A tyrosine on one of the target's helices marked the edge of the site, and three residues of the starting binder lay against it. The target was the alpha chain of a bacterial ADP-forming succinyl-CoA ligase, and the binder was a helical miniprotein of 78 residues. All the structures and all the changes in binding described here came from calculation, with none measured.

Target sequence: MSVFIDKNTKVMVQGITGSTALFHTKQMLDYGTKIVAGVTPGKGGQVVEGVPVFNTVEEAKNETGATVSVIYVPAPFAADSILEAADADLDMVICITEHIPVLDMVKVKRYLQGRKTRLVGPNCPGVITADECKMVLCLAIFTKKVMLV

Starting binder: SAEPLTTRFLALARRAVETDSEEEAADALRGMRRTLRRIQERAGGEIVLMAQILMAAVVYNFIKRFGQEAYEEVKRRQ

Predicted complex (target, then binder):
């Protein structure tokens, strides 16, 4: 069964302290996205754009109730961030990082099999669950020309 | 429900990132801003979140290509 995401769904940002992540966090907050937590190891206790930062996804989930993560970590670390979110039983992880090593993504997809956590991205056109998935819209857009880090 | 709005939004996003013309990209981005507001009013939260993420990505791409002042002008002409 797919997990329902609505306008009250609380979102965390993994990698929130990076310059790209800061930009996107600010824009999403301006659009009304309910970003309630950031996650950057070693920076727990900081506040970024009014958002409390935690060291781990599990801490962020437990303290804020966030159930969705948007990942803005660099490619060498992106797979670990996805696995951390899945291990914390998040409902959804959205990753738009490019150039993640293929072997890393093989491990990620193996780990996600049978778990409730749904992954959107990275560079993964055609991830469609026909009954519930409105994410096809994001996949149709994230071509190589909408290149994000 | 919001399917026509999301189709328009995606088409505008493609135009904004694919054109080499600053003027055409700015026009597409203004259209995206208007369409996003309507998506936020009518769509379910999953579509809204995806649209907001895509909007931020297209803005980032635009600023990298044409600069912050060009984006400020996009915002002023709403």
């Amino acid at each position: 069964m797919s997990v329902f995401i609505d306008k009250n769904t609380k979102v965390m940002v993994q990698g929130i302290t990076g310059s790209t992540a800061l930009f996107h966090t600010k824009q999403m907050l301006d659009y009304g996205t309910k970003i309630v937590a950031g996650v950057t190891p070693g920076k727990g206790g900081q506040v970024v754009e009014g958002v409390p930062v935690f060291n781990t996804v599990e801490e962020a989930k437990n303290e804020t109730g966030a159930t969705v993560s948007v990942i803005y970590v660099p490619a060498p670390f992106a797979a670990d961030s996805i696995l951390e979110a899945a291990d914390a039983d998040l409902d959804m992880v959205i990753c738009i990082t490019e150039h993640i090593p293929v072997l890393d993504m093989v491990k990620v997809k193996r780990y996600l099999q049978g778990r409730k956590t749904r992954l959107v991205g990275p560079n993964c056109p055609g991830v469609i669950t026909a009954d519930e998935c409105k994410m096809v819209l994001c996949l149709a857009i994230f071509t190589k020309k909408v290149m994000l880090v | 429900s919001a399917e026509p709005l999301t189709t328009r939004f995606l088409a505008l996003a493609r135009r904004a990132v694919e054109t080499d013309s600053e003027e055409e990209a700015a026009d597409a981005l203004r259209g995206m801003r208007r369409t996003l507001r309507r998506i936020q009013e009518r769509a379910g939260g999953e579509i809204v979140l995806m649209a907001q993420i895509l909007m931020a990505a297209v803005v980032y791409n635009f600023i990298k290509r044409f600069g912050q002042e060009a984006y400020e002008e996009v915002k002023r002409r709403q």

That tyrosine, target Y31, met binder L36, Q52 and M55. The binder's third helix supplied most of the interface. Its L49, M50 and I53 rested on hydrophobic strand residues around target I94, while A56, V59, Y60 and I63 covered target F23 and H24. Each mutant was compared with its parent, the best design up to that point.

The first mutant, V59M/N61E, was predicted to be neutral. Binder V59 had touched only target F23, and the longer methionine also reached Q27 and Y31. Binder E61 settled against target V146, where the asparagine had only grazed K145. Elsewhere, binder L54 picked up target C138 and binder Q52 lost its packing on target T33. The extra contacts brought no net gain, and the parent stayed.

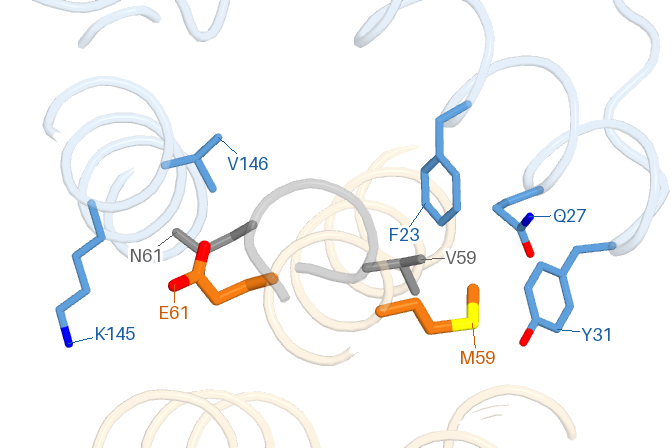
V59M/N61E near target F23, Q27, Y31, K145 and V146, with old side chains in gray, new ones in orange and target residues in blue. These views use one predicted model apiece and draw its polar contacts as dashes; the discussion ignores those that don't recur across predictions.

G44S/Y60E was favored by the calculation and became the parent. Binder Y60 had packed against target F23 and H24. The glutamate kept the F23 contact, reached target V146 and formed a hydrogen bond to H24, whereas the new loop serine only brushed target I5. Giving the histidine a polar partner was the likelier source of the gain, although the two swaps were not separated.

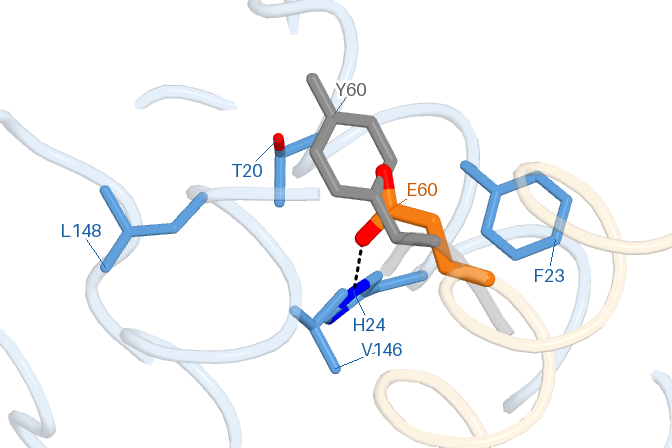
Y60E with target T20, F23, H24 and V146.

For I53H/V59I the predicted effect was strongly negative, and the binder could no longer be placed on the target with confidence. Binder I53 had sat among target M28, V70, I94 and L139, and V59 had leaned on target F23. The swap at 59 added just a methyl group, so I suspected the histidine, whose polar nitrogens would find few partners in so greasy a pocket.

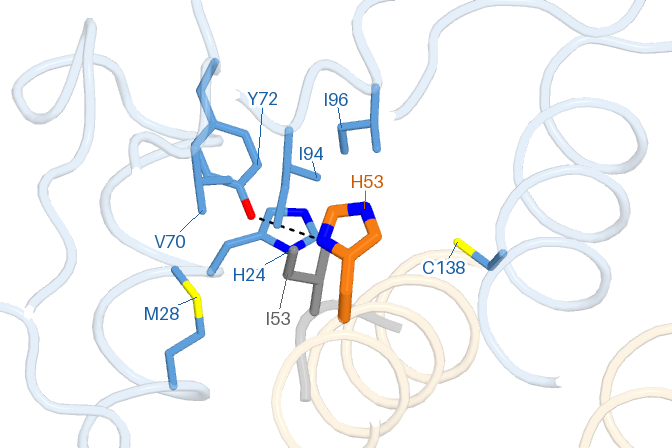
I53H among target M28, V70, I94 and I96.

E3A/E46D/V59L was predicted to bind much worse. Binder A3 kept only a trace of the glutamate's contact with target D131, while L59 spread from target F23 to Q27 and Y31, much as methionine had. Binder D46 retained the salt bridge to target R118, the packing on M92 and the like-charged neighbor E132, but lost I5. The shorter acid may have fitted less well, though it shared the result with two other swaps.

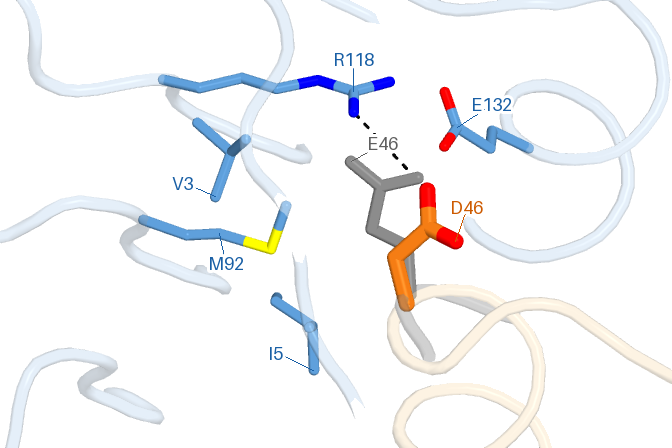
E46D with target I5, M92, R118 and E132.

The calculation strongly disfavored R33A/A56Y/A57W, which had no reliable bound structure. Binder R33 had made only a glancing contact with target Y31. A56, however, had lain directly against target H24 and Q27, with A57 just reaching H24 and V146. Alanines in such places let a helix approach closely, and two aromatic rings probably needed more room than there was.

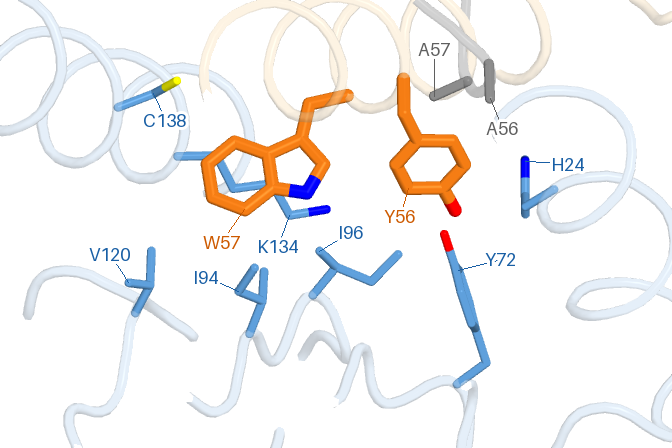
A56Y/A57W with target H24, Y72, I94 and C138.

S44I/Y71L was predicted to be deleterious. Binder residue 44 exchanged a faint contact with target I5 for an equally faint one with E132, and L71 lost the tyrosine's light touch on target Q27 and Y31. The whole binder shifted, and its L10 came onto target F142. Such marginal contacts did not readily explain the loss, although a branched residue may have suited the loop poorly.

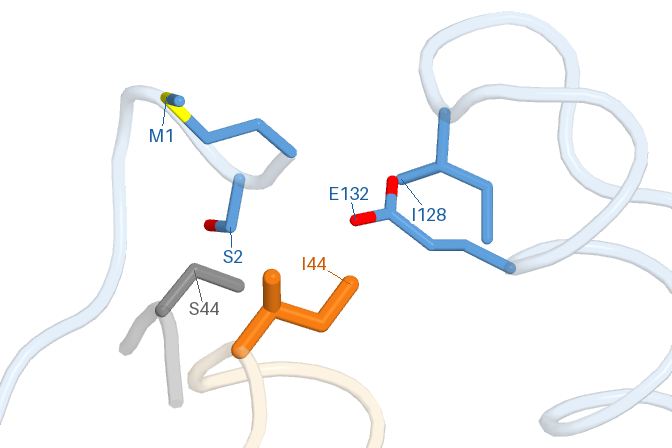
S44I near target I128 and E132.

R14L/L36Y was predicted to bind worse than the parent. Binder L14 packed on target F142 just as the arginine had, but Y36 largely lost the leucine's contact with target Y31. New contacts from binder V17, L54 and K64 to target F142, C138 and V149, respectively, did not compensate. Perhaps the flat ring could not settle against Y31 as leucine did.

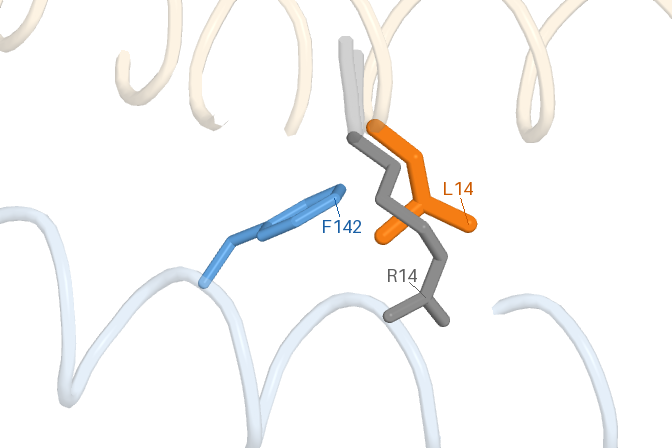
R14L beside target F142.

For E3M/I47V/I63V the predicted effect was positive, and all three swaps went forward. Binder E3 had lain against target D131, whereas M3 made no consistent contact. V47 kept target E132 while letting go of D131, and V63 still packed on target F23. With no contact gained, one plausible reading was that removing an acid from beside D131 relieved repulsion. The earlier mutant containing E3A had fared badly, however, so any such relief could evidently be outweighed.

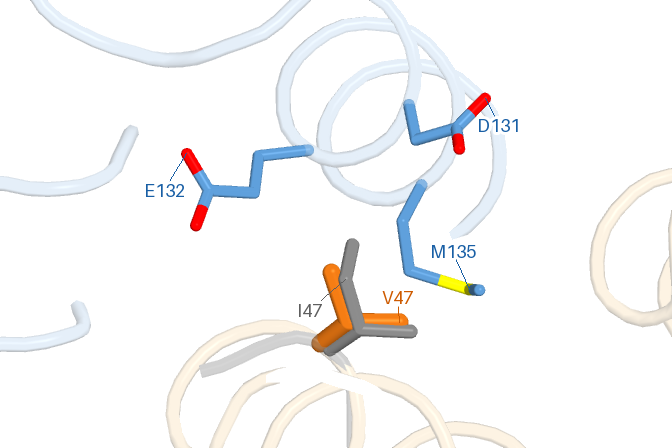
I47V with target D131, E132 and M135.

I53M/K75L was heavily disfavored by the calculation, and no trustworthy complex emerged. Binder K75 had scarcely reached target D30, so attention fell again on I53 and its pocket of target M28, V70, I94 and L139. Methionine is hydrophobic too, but longer, unbranched and more flexible. If this swap was responsible, the pocket cared about shape as well as polarity.

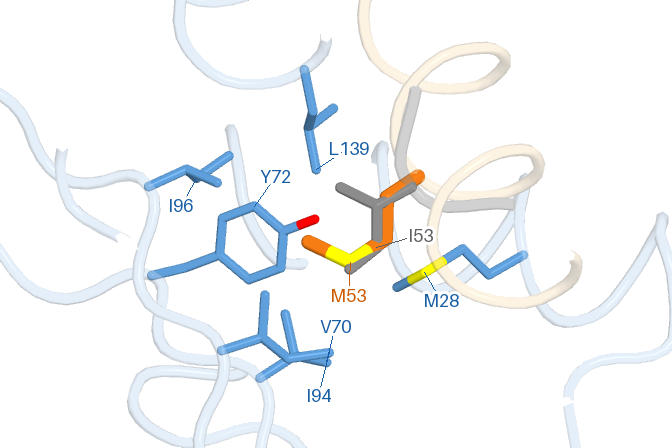
I53M among target M28, V70, I94 and L139.

E18S/E46D was predicted to be strongly deleterious. The serine gave up only a tenuous contact with target K145. Binder D46 again kept its salt bridge to target R118 and stayed near E132, but this time it lost the packing on M92. In both aspartate mutants the charge pair survived and a hydrophobic contact went, suggesting that glutamate's extra methylene mattered.

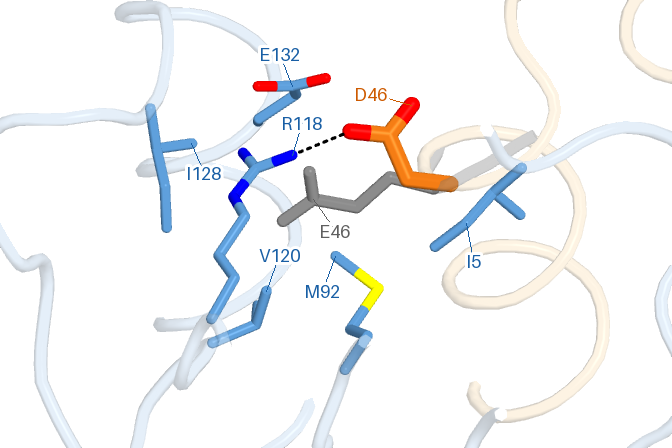
E46D with target M92, R118, I128 and E132.

The predicted effect of L49Y/A51Q/E60L was large and negative, with no dependable binding position. Binder L49 had fitted against target V11, V70 and I94, A51 had just grazed target M135, and E60 had packed on target F23 and H24 while hydrogen bonding to the histidine. Tyrosine could have crowded the strands, and leucine could not make that hydrogen bond. Either might have contributed.

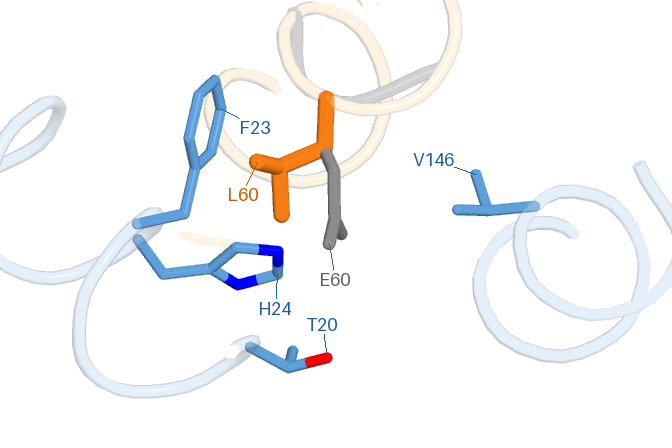
E60L with target T20, F23, H24 and V146, the mutant superimposed on the parent's pose.

E18R/L49K/Y71N was predicted to bind far worse, and its placement was uncertain. Binder E18 and Y71 had been peripheral, the first skimming target K145 and the second Q27 and Y31. Lysine at 49 was the most obvious problem, since it would bring a charge against target V11, V70 and I94, where nothing could repay the cost of shedding its water.

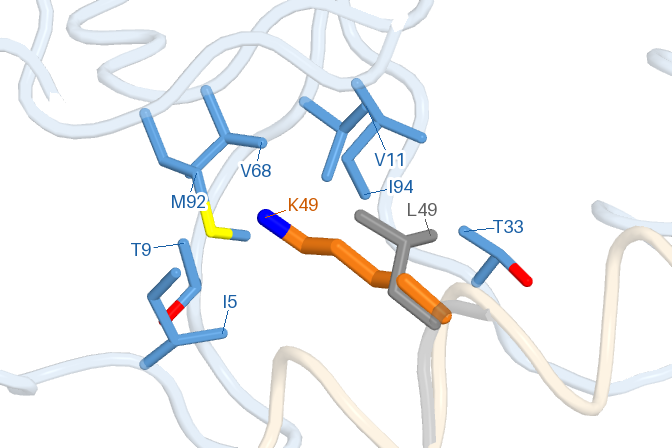
L49K near target V11, V68, M92 and I94, overlaid on the parent's pose.

G45S/A56Y/R65W was strongly disfavored, leaving no convincing model of the complex. Binder G45 had made a backbone-to-backbone hydrogen bond with target I5, a close approach that a side chain might disturb, and R65 had packed on target V149. Tyrosine at 56, facing target H24 and Q27, had now accompanied a severe loss with two different sets of partners, which strengthened the case for crowding.

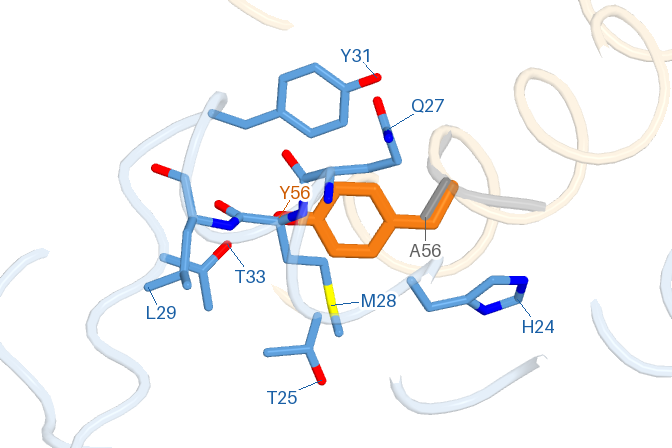
A56Y with target H24, Q27, M28 and Y31, shown in the parent's pose.

For A56R/V63R, the calculation gave a strongly negative effect and no well-defined docking. Both original residues were small and nonpolar, with binder A56 against target H24 and Q27 and binder V63 on target F23. Arginine is flexible, but it still brings bulk and charge, and this closely covered stretch of the target helix apparently could not take the pair.

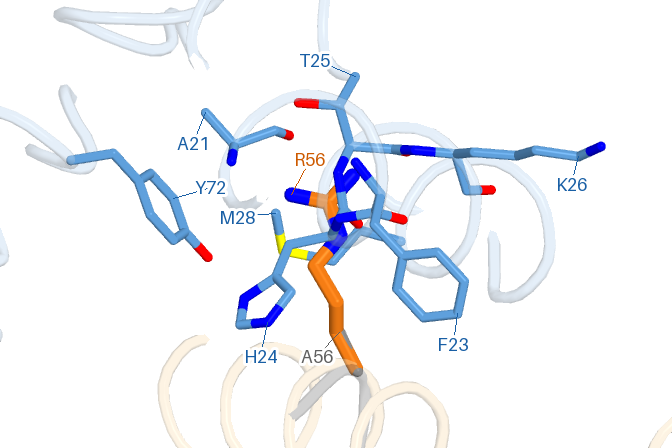
A56R near target F23, H24 and M28, modelled on the parent's pose.

L36E/E46D/M55I was predicted to bind much more weakly, and the binder's position became unreliable. Binder L36 and M55 had both packed on target Y31, so that ring now faced an acid and a shorter, branched side chain. The mutant also shortened binder E46, the partner of target M92 and R118. The damage could not be apportioned, but aspartate had again appeared in a large loss.

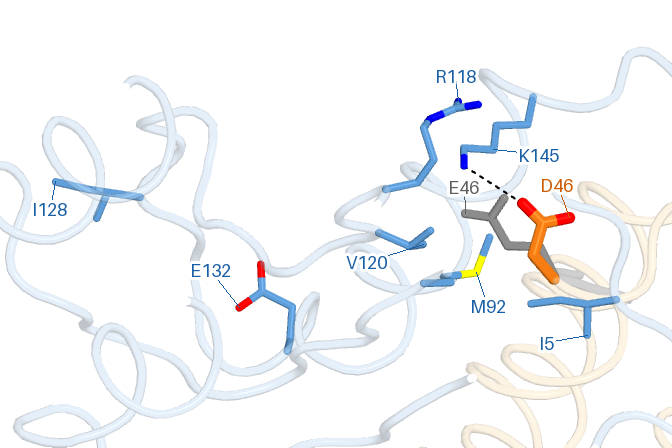
E46D near target I5, M92, R118 and E132.

The calculation came out heavily against I53Y/M55L/A57P and found no credible bound arrangement. Tyrosine was probably too large for the space binder I53 had filled among target M28, V70, I94 and L139. Proline at 57, where alanine had lightly touched target H24 and V146, would remove a backbone hydrogen bond within the main binding helix. These hazards obscured whether leucine could replace binder M55 on target Y31.

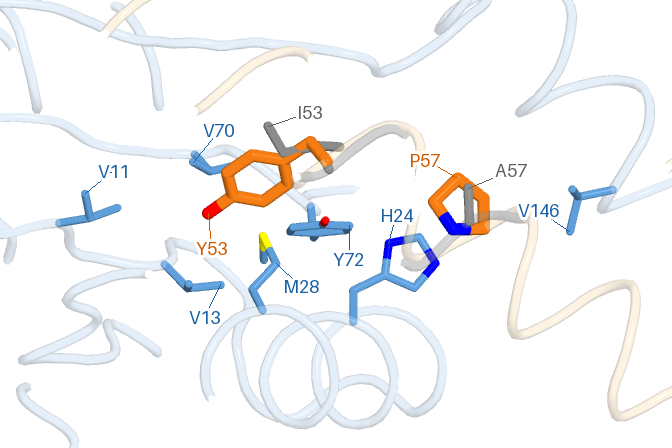
I53Y/A57P with target H24, M28, V70 and V146, laid onto the parent's pose.

T6V/R42E was predicted to be beneficial and became the parent. Binder T6 had packed on target M135, and valine, similar in shape but lacking the hydroxyl, reached L139 as well. Contacts along the first helix rearranged: binder M3 gained target K134 and M135, and binder F9 gained target L139. Meanwhile binder L10 left target K134 and M135, and binder V17 left target K145. Residue 42 had no persistent contact in either form, so better hydrophobic packing at 6 seemed the likelier cause, though a charge effect remained possible.

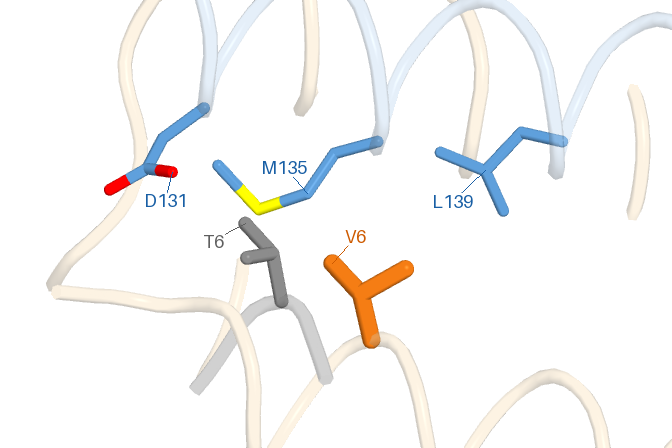
T6V with target D131, M135 and L139.

D20P/E22P was predicted to be neutral, and the parent was kept. Binder residue 20 lay in a loop and 22 near the start of the second helix, and neither engaged the target before or after. Proline is often tolerated in such places, unlike the middle of a helix.

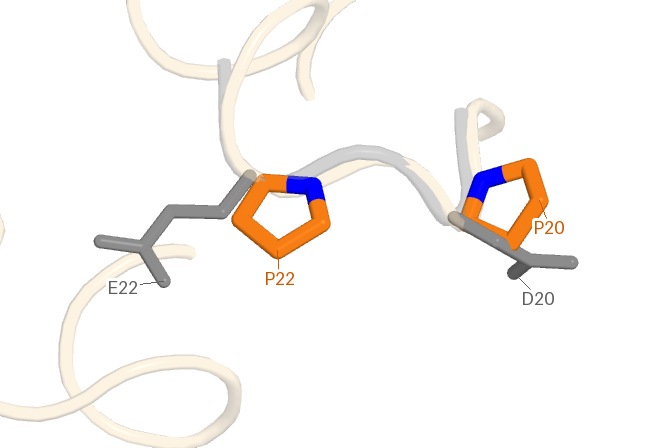
D20P/E22P, with no target residue near enough to be drawn.

The best design overall was therefore the T6V/R42E mutant, which differed from the start by E3M/T6V/R42E/G44S/I47V/Y60E/I63V. It was predicted to bind far better than the starting binder, with a confidently modelled interface.

Final binder: SAMPLVTRFLALARRAVETDSEEEAADALRGMRRTLRRIQEEASGEVVLMAQILMAAVVENFVKRFGQEAYEEVKRRQ

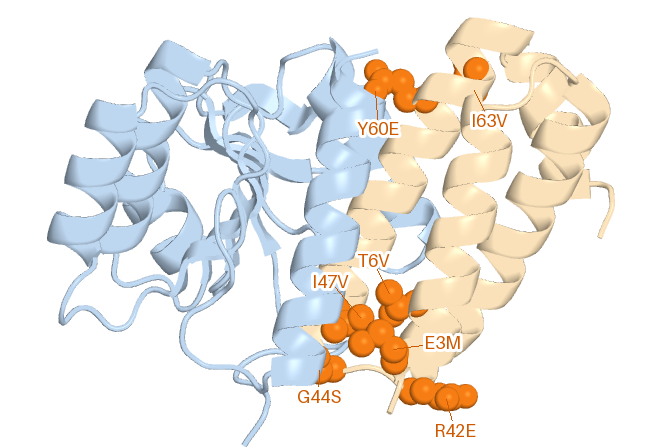
The final complex, with the target in pale blue, the binder in pale orange and side chains that differ from the start as orange spheres.

Since swaps always came in groups, the lessons for single positions remained inferences. Above all, the predictions favored a helix laying aliphatic side chains on the target's strands, with binder L49 on target I94 and binder I53 on target V70 and I94. Beside them, binder M50 and L54 covered the target's L139 to T143 stretch. Alanines at binder 56 and 57 let the helix sit close, while L36 and M55 packed on target Y31 and modest hydrophobic residues at 59 and 63 covered target F23. The first helix added a nonpolar face, including binder M3, V6, F9 and L10, against the target surface formed by M135, L139 and F142.

The favored polar residues had specific partners. In the final model, binder E60 hydrogen bonded to target T20 and H24, binder Q52 to target T33, binder S44 to target E132, and binder Y71 to target Y31. Binder 46 appeared to need the full length of glutamate, which packed on target I5, M92 and I128. The predictions argued against aspartate there, bulk or charge at 49 and 56, any of the replacements tried at 53, and proline within the binding helix. They favored keeping that snug central fit and making conservative hydrophobic adjustments around it.